# Mutating a nanobody against a ParD-like antitoxin

The target is a ParD-like antitoxin of a bacterial type II toxin-antitoxin system.

Target sequence: MATRSIRIDEELCKHAEKIGNAEHRSMPMQIEYWAKIGHLVLENPDLPVEFIQEILKAKSLRDEKEPFAFRDEN

Starting nanobody, numbered sequentially along the chain: QLQLVESGGGLVQAGGSLRLSCTASGSVDNMGWFRQGPGKEREFVAVIVLITGSTYYVDSVKGRFTISRDNAKNTLYLQMNSLKSEDTAVYYCAAENLEGGILYRYWGKGTRVTVSS

Folding the sequences together gives this model.
Amino acid sequence: MATRSIRIDEELCKHAEKIGNAEHRSMPMQIEYWAKIGHLVLENPDLPVEFIQEILKAKSLRDEKEPFAFRDEN
Amino acid sequence: QLQLVESGGGLVQAGGSLRLSCTASGSVDNMGWFRQGPGKEREFVAVIVLITGSTYYVDSVKGRFTISRDNAKNTLYLQMNSLKSEDTAVYYCAAENLEGGILYRYWGKGTRVTVSS
């Protein structure tokens, strides 16, 4: 997976680290999660935020499993 | 290219029922039903998270419409009961596999539902 380094405001990084620790995400992963939520909410203003959050959670779990590719792999 | 094919629309009297179907040509992470009534913007009707089975509805259809999925047939359903004239619209099936951050990239051509009094 390709990644890029960026500079982020220190106050935001501290908040992301605190919340990320409670949610089992590194600080960069927490910031990335927030950015994805923000993007999808703005693109889909009539959909429930809870639905958007659940979709991203399901995709994160799928992505962790896809590298192992157990099912229907012939 | 993922394709979605809706069916089941038609003319029905108020108080009646219809069941819409949508078949997807490939794997998707979420699906939903949207509708566009005459002179209105498209609005969400019901959406489902396929992995968890969680469903969400617009308030105007709660208790009357039920979204469901048959994973073996790769088919999404919308059971519409107690139909009202306000439900008259073209109903669209939509889906996404979350490649690139768009919730609903793929759309069917729609199936028309007309509710007469």

All structures and binding outcomes here are computed, and none is measured.

## Contacts around target E54 and R62

The first mutant is D29->E/S54->K/R105->Y. In the starting binder, D29 forms a salt bridge with target R62, S54 hydrogen-bonds to target E54, and R105 has no stable partner. The mutant is predicted to bind more tightly and becomes the baseline. E29 now pairs with target K59, K54 forms a salt bridge with target E54 despite the like charge of target K57 nearby, and Y105 hydrogen-bonds to target N44. Better polar pairing may explain the gain, but no one mutation can take the credit.

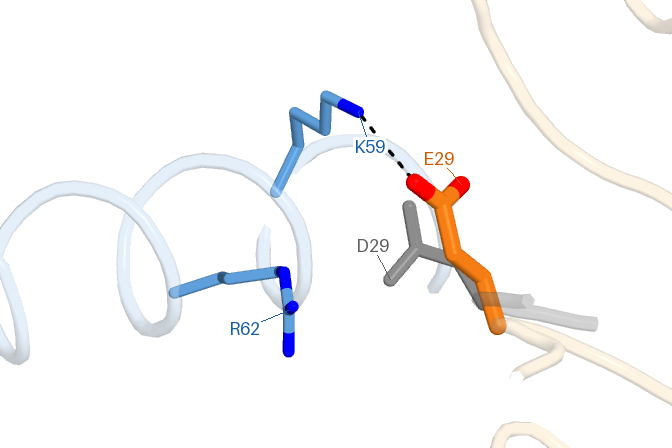
D29->E beside target K59 and R62, with the old side chain gray, the new one orange and target residues blue. In every panel, a dashed line is a polar contact in that particular model; the discussion ignores those that don't recur across predictions.

Next is I51->L/E99->R. Binder I51 rests against target A58 and R62, while E99 forms a salt bridge with target K59. The predicted effect is positive, and both mutations are kept. L51 lies against target A58 and L61, binder V49 regains contact with target I55, and R99 finds no lasting partner. Leucine may fit this helix surface well enough to outweigh the lost salt bridge.

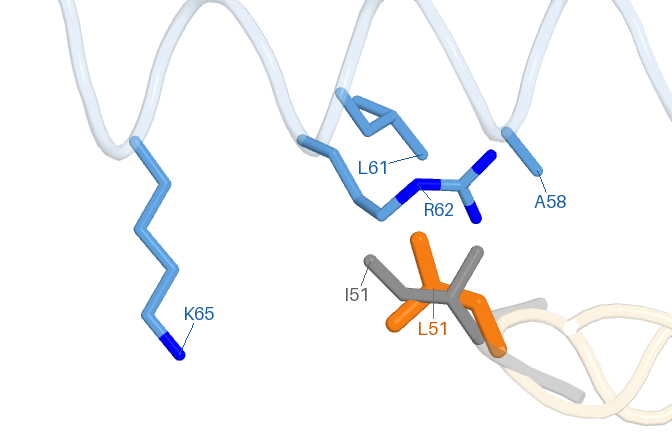
I51->L with target A58, L61, R62 and K65.

E29->D/K54->S/Y105->R restores three starting residues. In the current baseline, E29 pairs with target R62, K54 lies against target E54, and Y105 hydrogen-bonds to target N44. This mutant scores far below the baseline and is dropped. D29 keeps the salt bridge and S54 hydrogen-bonds to target E54, but R105 disengages and the binder shifts. L51 leaves target L61, and binder T52 and Y56 lose packing against target E54, so the penalty may come from the wider rearrangement.

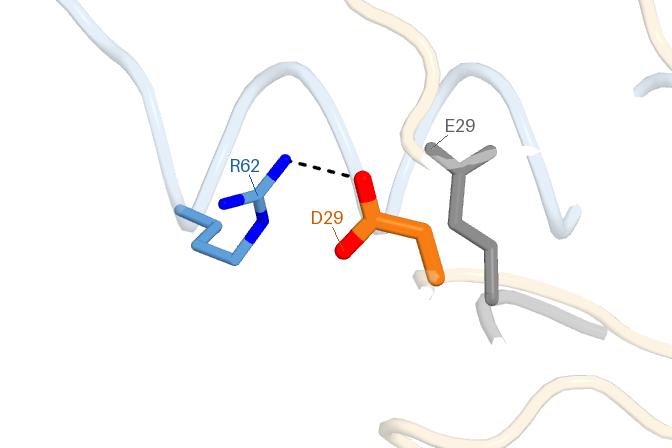
E29->D with target R62.

## The helix face from target F51 to L61

L51->W/Y105->W replaces the leucine on target A58 and L61 and the tyrosine bonded to target N44. It is expected to reduce affinity, so the baseline stands. W51 reaches target A58, R62, P67 and F68, while W105 moves onto target F51, which binder N30 no longer touches. The longer reach apparently does not make up for the lost hydrogen bond and altered packing.

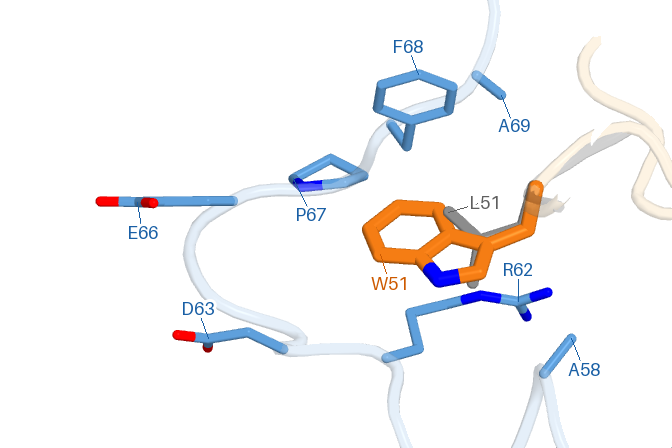
L51->W near target A58, R62, P67 and F68, with the old binder laid onto the new pose.

In V49->I/L51->I/L103->I, three aliphatic residues become isoleucine. Binder V49 sits against target F51, E54 and I55, L51 against target A58 and L61, and L103 against target I55. The mutant is predicted to bind much more weakly and is discarded. It cannot be placed reliably on the target, so contacts offer no explanation. Since all three sites stay hydrophobic, shape probably matters.

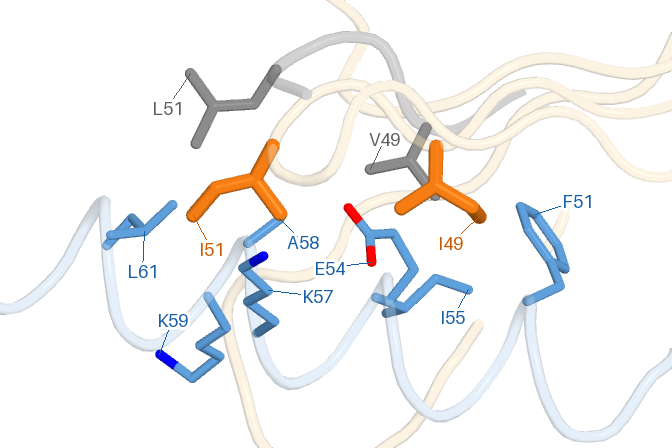
V49->I/L51->I laid onto the baseline pose, with target F51, E54, I55, A58 and L61.

E29->D/V49->L shortens the acid paired with target R62 and enlarges the valine on target F51, E54 and I55. The predicted effect is strongly negative, and neither mutation is kept. Again no dependable binding geometry emerges. Both mutants that enlarge V49 fare badly, which suggests limited room there, although neither changes it alone.

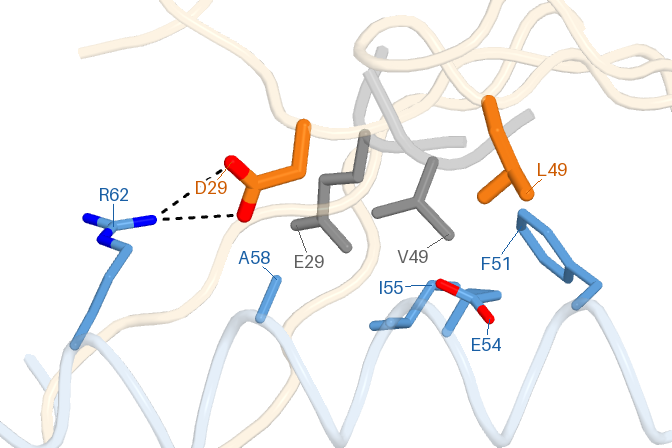
E29->D/V49->L with target F51, E54, I55, A58 and R62.

## The CDR3 loop and its surroundings

E96->L/G101->L alters a glutamate lying against target F51 and a glycine that only grazes target H39 and L40. The pair is predicted to improve binding and joins the baseline. L96 stays on target F51, while L101 packs against target K36 and makes a backbone hydrogen bond with target H39. Removing a charge beside an aromatic ring and giving the loop another foothold could both contribute.

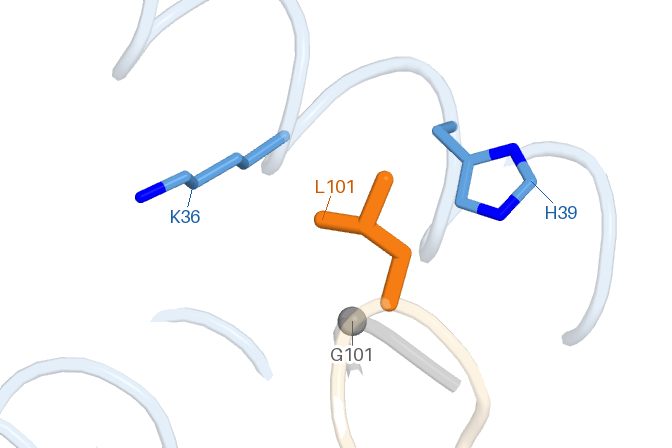
G101->L with target K36 and H39.

V28->A/Y104->E changes two binder residues that make no consistent contact with the target. Predicted binding is essentially unchanged, and the baseline stays. Neither new side chain engages the target either, which probably explains the tolerance.

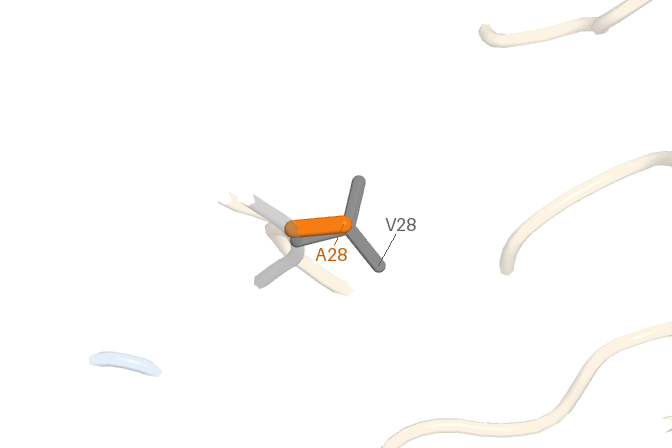
V28->A, with no target residue close enough to draw.

For I48->E/L96->W/L98->I, the baseline has I48 brushing target F51, L96 resting on the same ring, and L98 against target L40, I55 and K59. The mutant scores about level with the baseline and is not adopted. E48 remains peripheral, and I98 gives up target L40. W96 picks up target L47 as binder F44 loses it, so gains and losses may cancel.

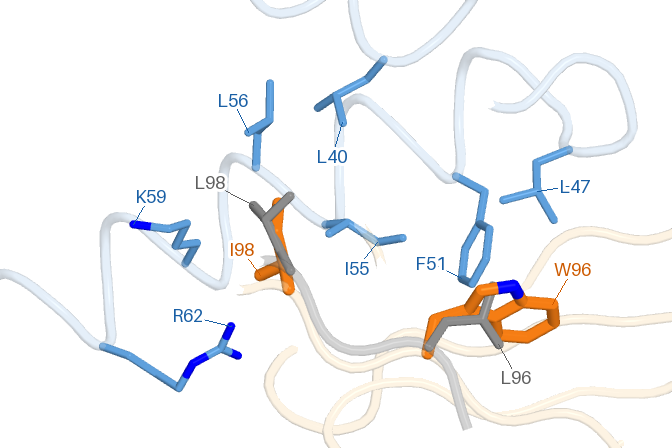
L96->W/L98->I with target L40, L47, F51, I55 and K59.

L96->F/Y104->E replaces the leucine on target F51 and the unengaged tyrosine. The predicted effect is neutral, leaving the baseline in place. F96 touches target L47 and F51, binder F44 again loses target L47, and E104 stays free. An aromatic residue at binder position 96 seems merely to take over a neighbor's contact.

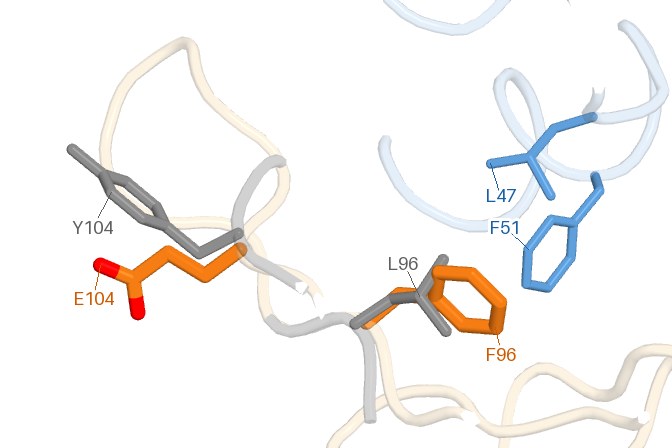
L96->F/Y104->E with target L47 and F51.

## The target's N44 loop and the neighboring helix

L51->I/Y105->R changes the leucine on target A58 and L61 and the tyrosine bonded to target N44. Affinity is expected to stay about the same, and the mutations are not carried forward. I51 meets target A58 and R62. R105 preserves the bond to target N44, pairs with target D46 and touches target L47. In this baseline, unlike the earlier ones, arginine appears able to stand in for tyrosine.

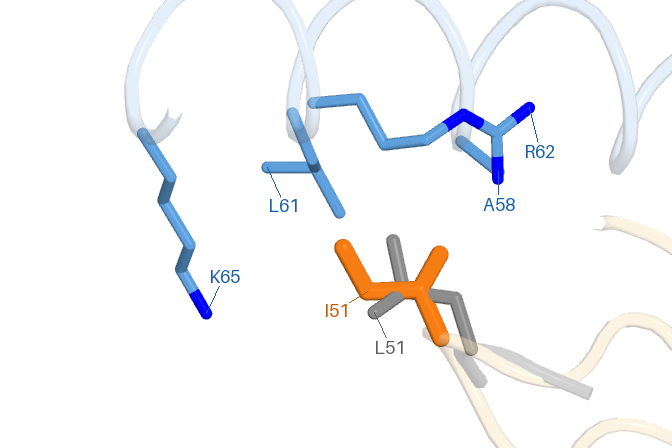
L51->I with target A58, L61, R62 and K65.

L96->W/L103->H replaces leucines that rest on target F51 and I55, respectively. It is predicted to impair binding severely and is set aside. W96 spreads over target L47, F51 and I55, while H103 leaves target I55 for target L40 and a hydrogen bond to target N44. Binder N30 loses target F51, and binder F44 loses target L47. Because W96 is tolerated in an earlier mutant, the more polar histidine, or the combination, is the likelier cause.

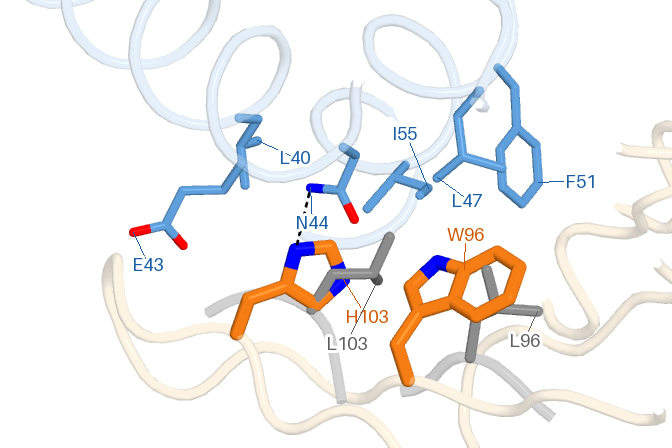
L96->W/L103->H with target L40, N44, L47, F51 and I55.

L51->M/T52->Q/L98->N follows. Binder L51 touches target A58 and L61, T52 hydrogen-bonds to target E54, and L98 lies against target L40, I55 and K59. The mutant is predicted to bind more weakly and is not kept. M51 retains the leucine's partners, but Q52 lacks the hydrogen bond. N98 loses target L40, though it makes a backbone hydrogen bond with target K59. The lost bond or an amide in a hydrophobic patch could account for the decline.

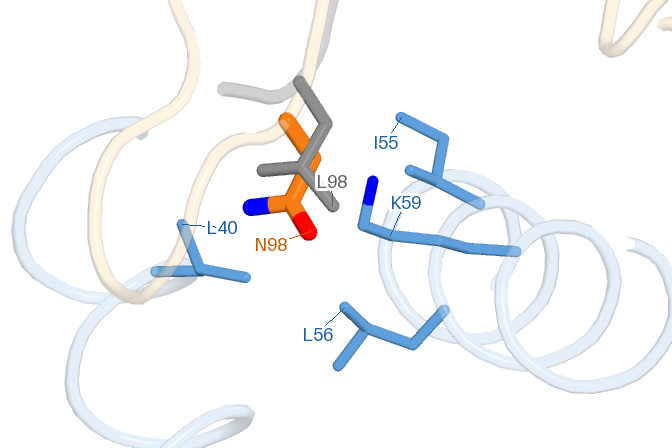
L98->N with target L40, I55, L56 and K59.

L96->F/Y105->R revisits the residues facing target F51 and N44. No appreciable change in binding is predicted, so the baseline holds. F96 again takes target L47 from binder F44, and R105 bonds to target N44 while pairing with target D46. The salt bridge brings no evident gain, perhaps because water competes for these charges.

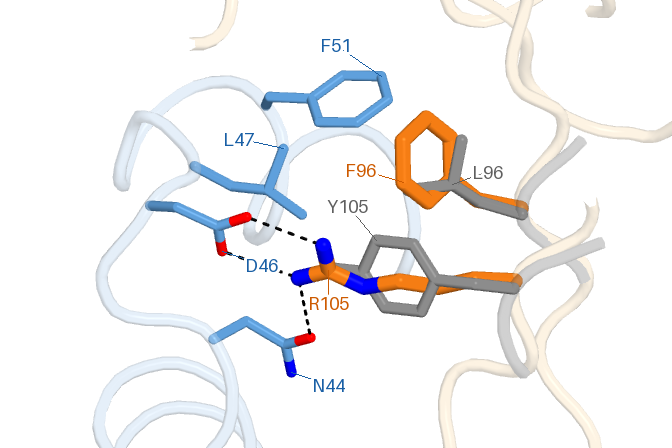
L96->F/Y105->R with target N44, D46, L47 and F51.

L51->D/Y105->F puts an acid where leucine meets target A58 and L61, and removes the hydroxyl from the tyrosine bonded to target N44. It scores below the baseline and is dropped. D51 trades hydrophobic packing for a salt bridge with target R62, F105 touches target L47 without a hydrogen bond, and binder V49 loses target I55. Either mutation could be responsible.

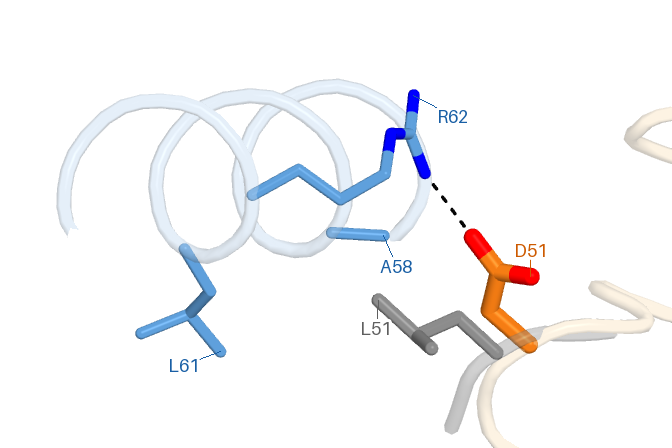
L51->D with target A58, L61 and R62.

## Contacts near target K36 and H39

In R99->P/L101->G, the outgoing arginine has no regular partner, while the leucine touches target K36 and makes a backbone hydrogen bond with target H39. The predicted effect is negative, and the baseline is retained. P99 only skims target K59, G101 loses both the packing and the bond, and binder V49 slips off target I55. This fits a useful role for L101, although proline may also distort the loop.

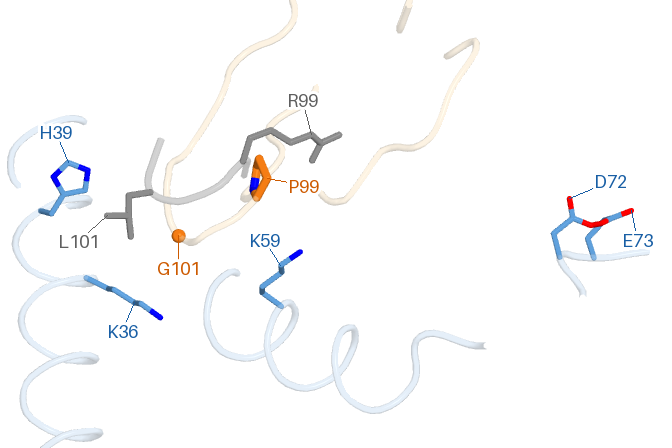
R99->P/L101->G with target K36, H39, K59, D72 and E73.

## The whole interface

The best design carries D29->E/I51->L/S54->K/E96->L/E99->R/G101->L/R105->Y. It is predicted to bind far more tightly than the starting nanobody, with moderate confidence in the modelled interface.

Final sequence: QLQLVESGGGLVQAGGSLRLSCTASGSVENMGWFRQGPGKEREFVAVIVLLTGKTYYVDSVKGRFTISRDNAKNTLYLQMNSLKSEDTAVYYCAALNLRGLILYYYWGKGTRVTVSS

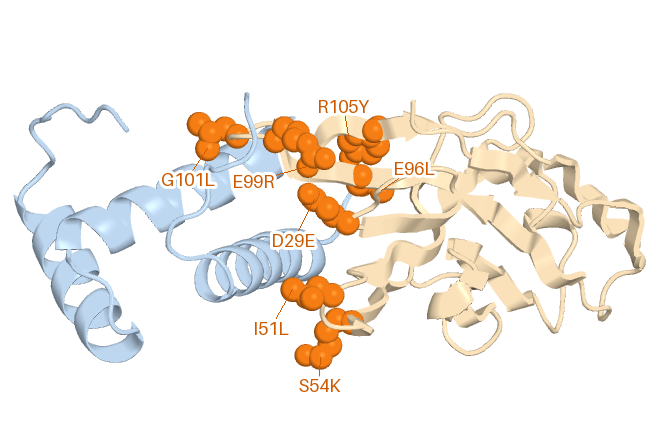
The final complex, with the target pale blue, the binder pale orange and side chains that differ from the start as orange spheres.

The predictions favor a close-fitting, largely hydrophobic cover over target F51 and I55, supplied by binder N30, V47, V49, Y56, L96, L98 and L103. Binder F34 and F44 extend it to target L47. Binder position 51 suits leucine or isoleucine against target A58, position 96 accepts leucine or an aromatic ring, and leucine at 101 reaches target K36 and H39.

Around this core, the favored binder has glutamate at 29 for target R62, threonine at 52 and lysine at 54 beside target E54, and a hydrogen-bond donor at 105 for target N44. Tyrosine fills that role, as does arginine in the final background. Binder positions 28 and 104 appear tolerant.

The predictions argue against enlarging V49, placing tryptophan or aspartate at 51, making 98 or 103 polar, returning 101 to glycine, or giving up the hydrogen bonds at 52 and 105. Every mutant combines mutations, so each of these preferences remains an inference.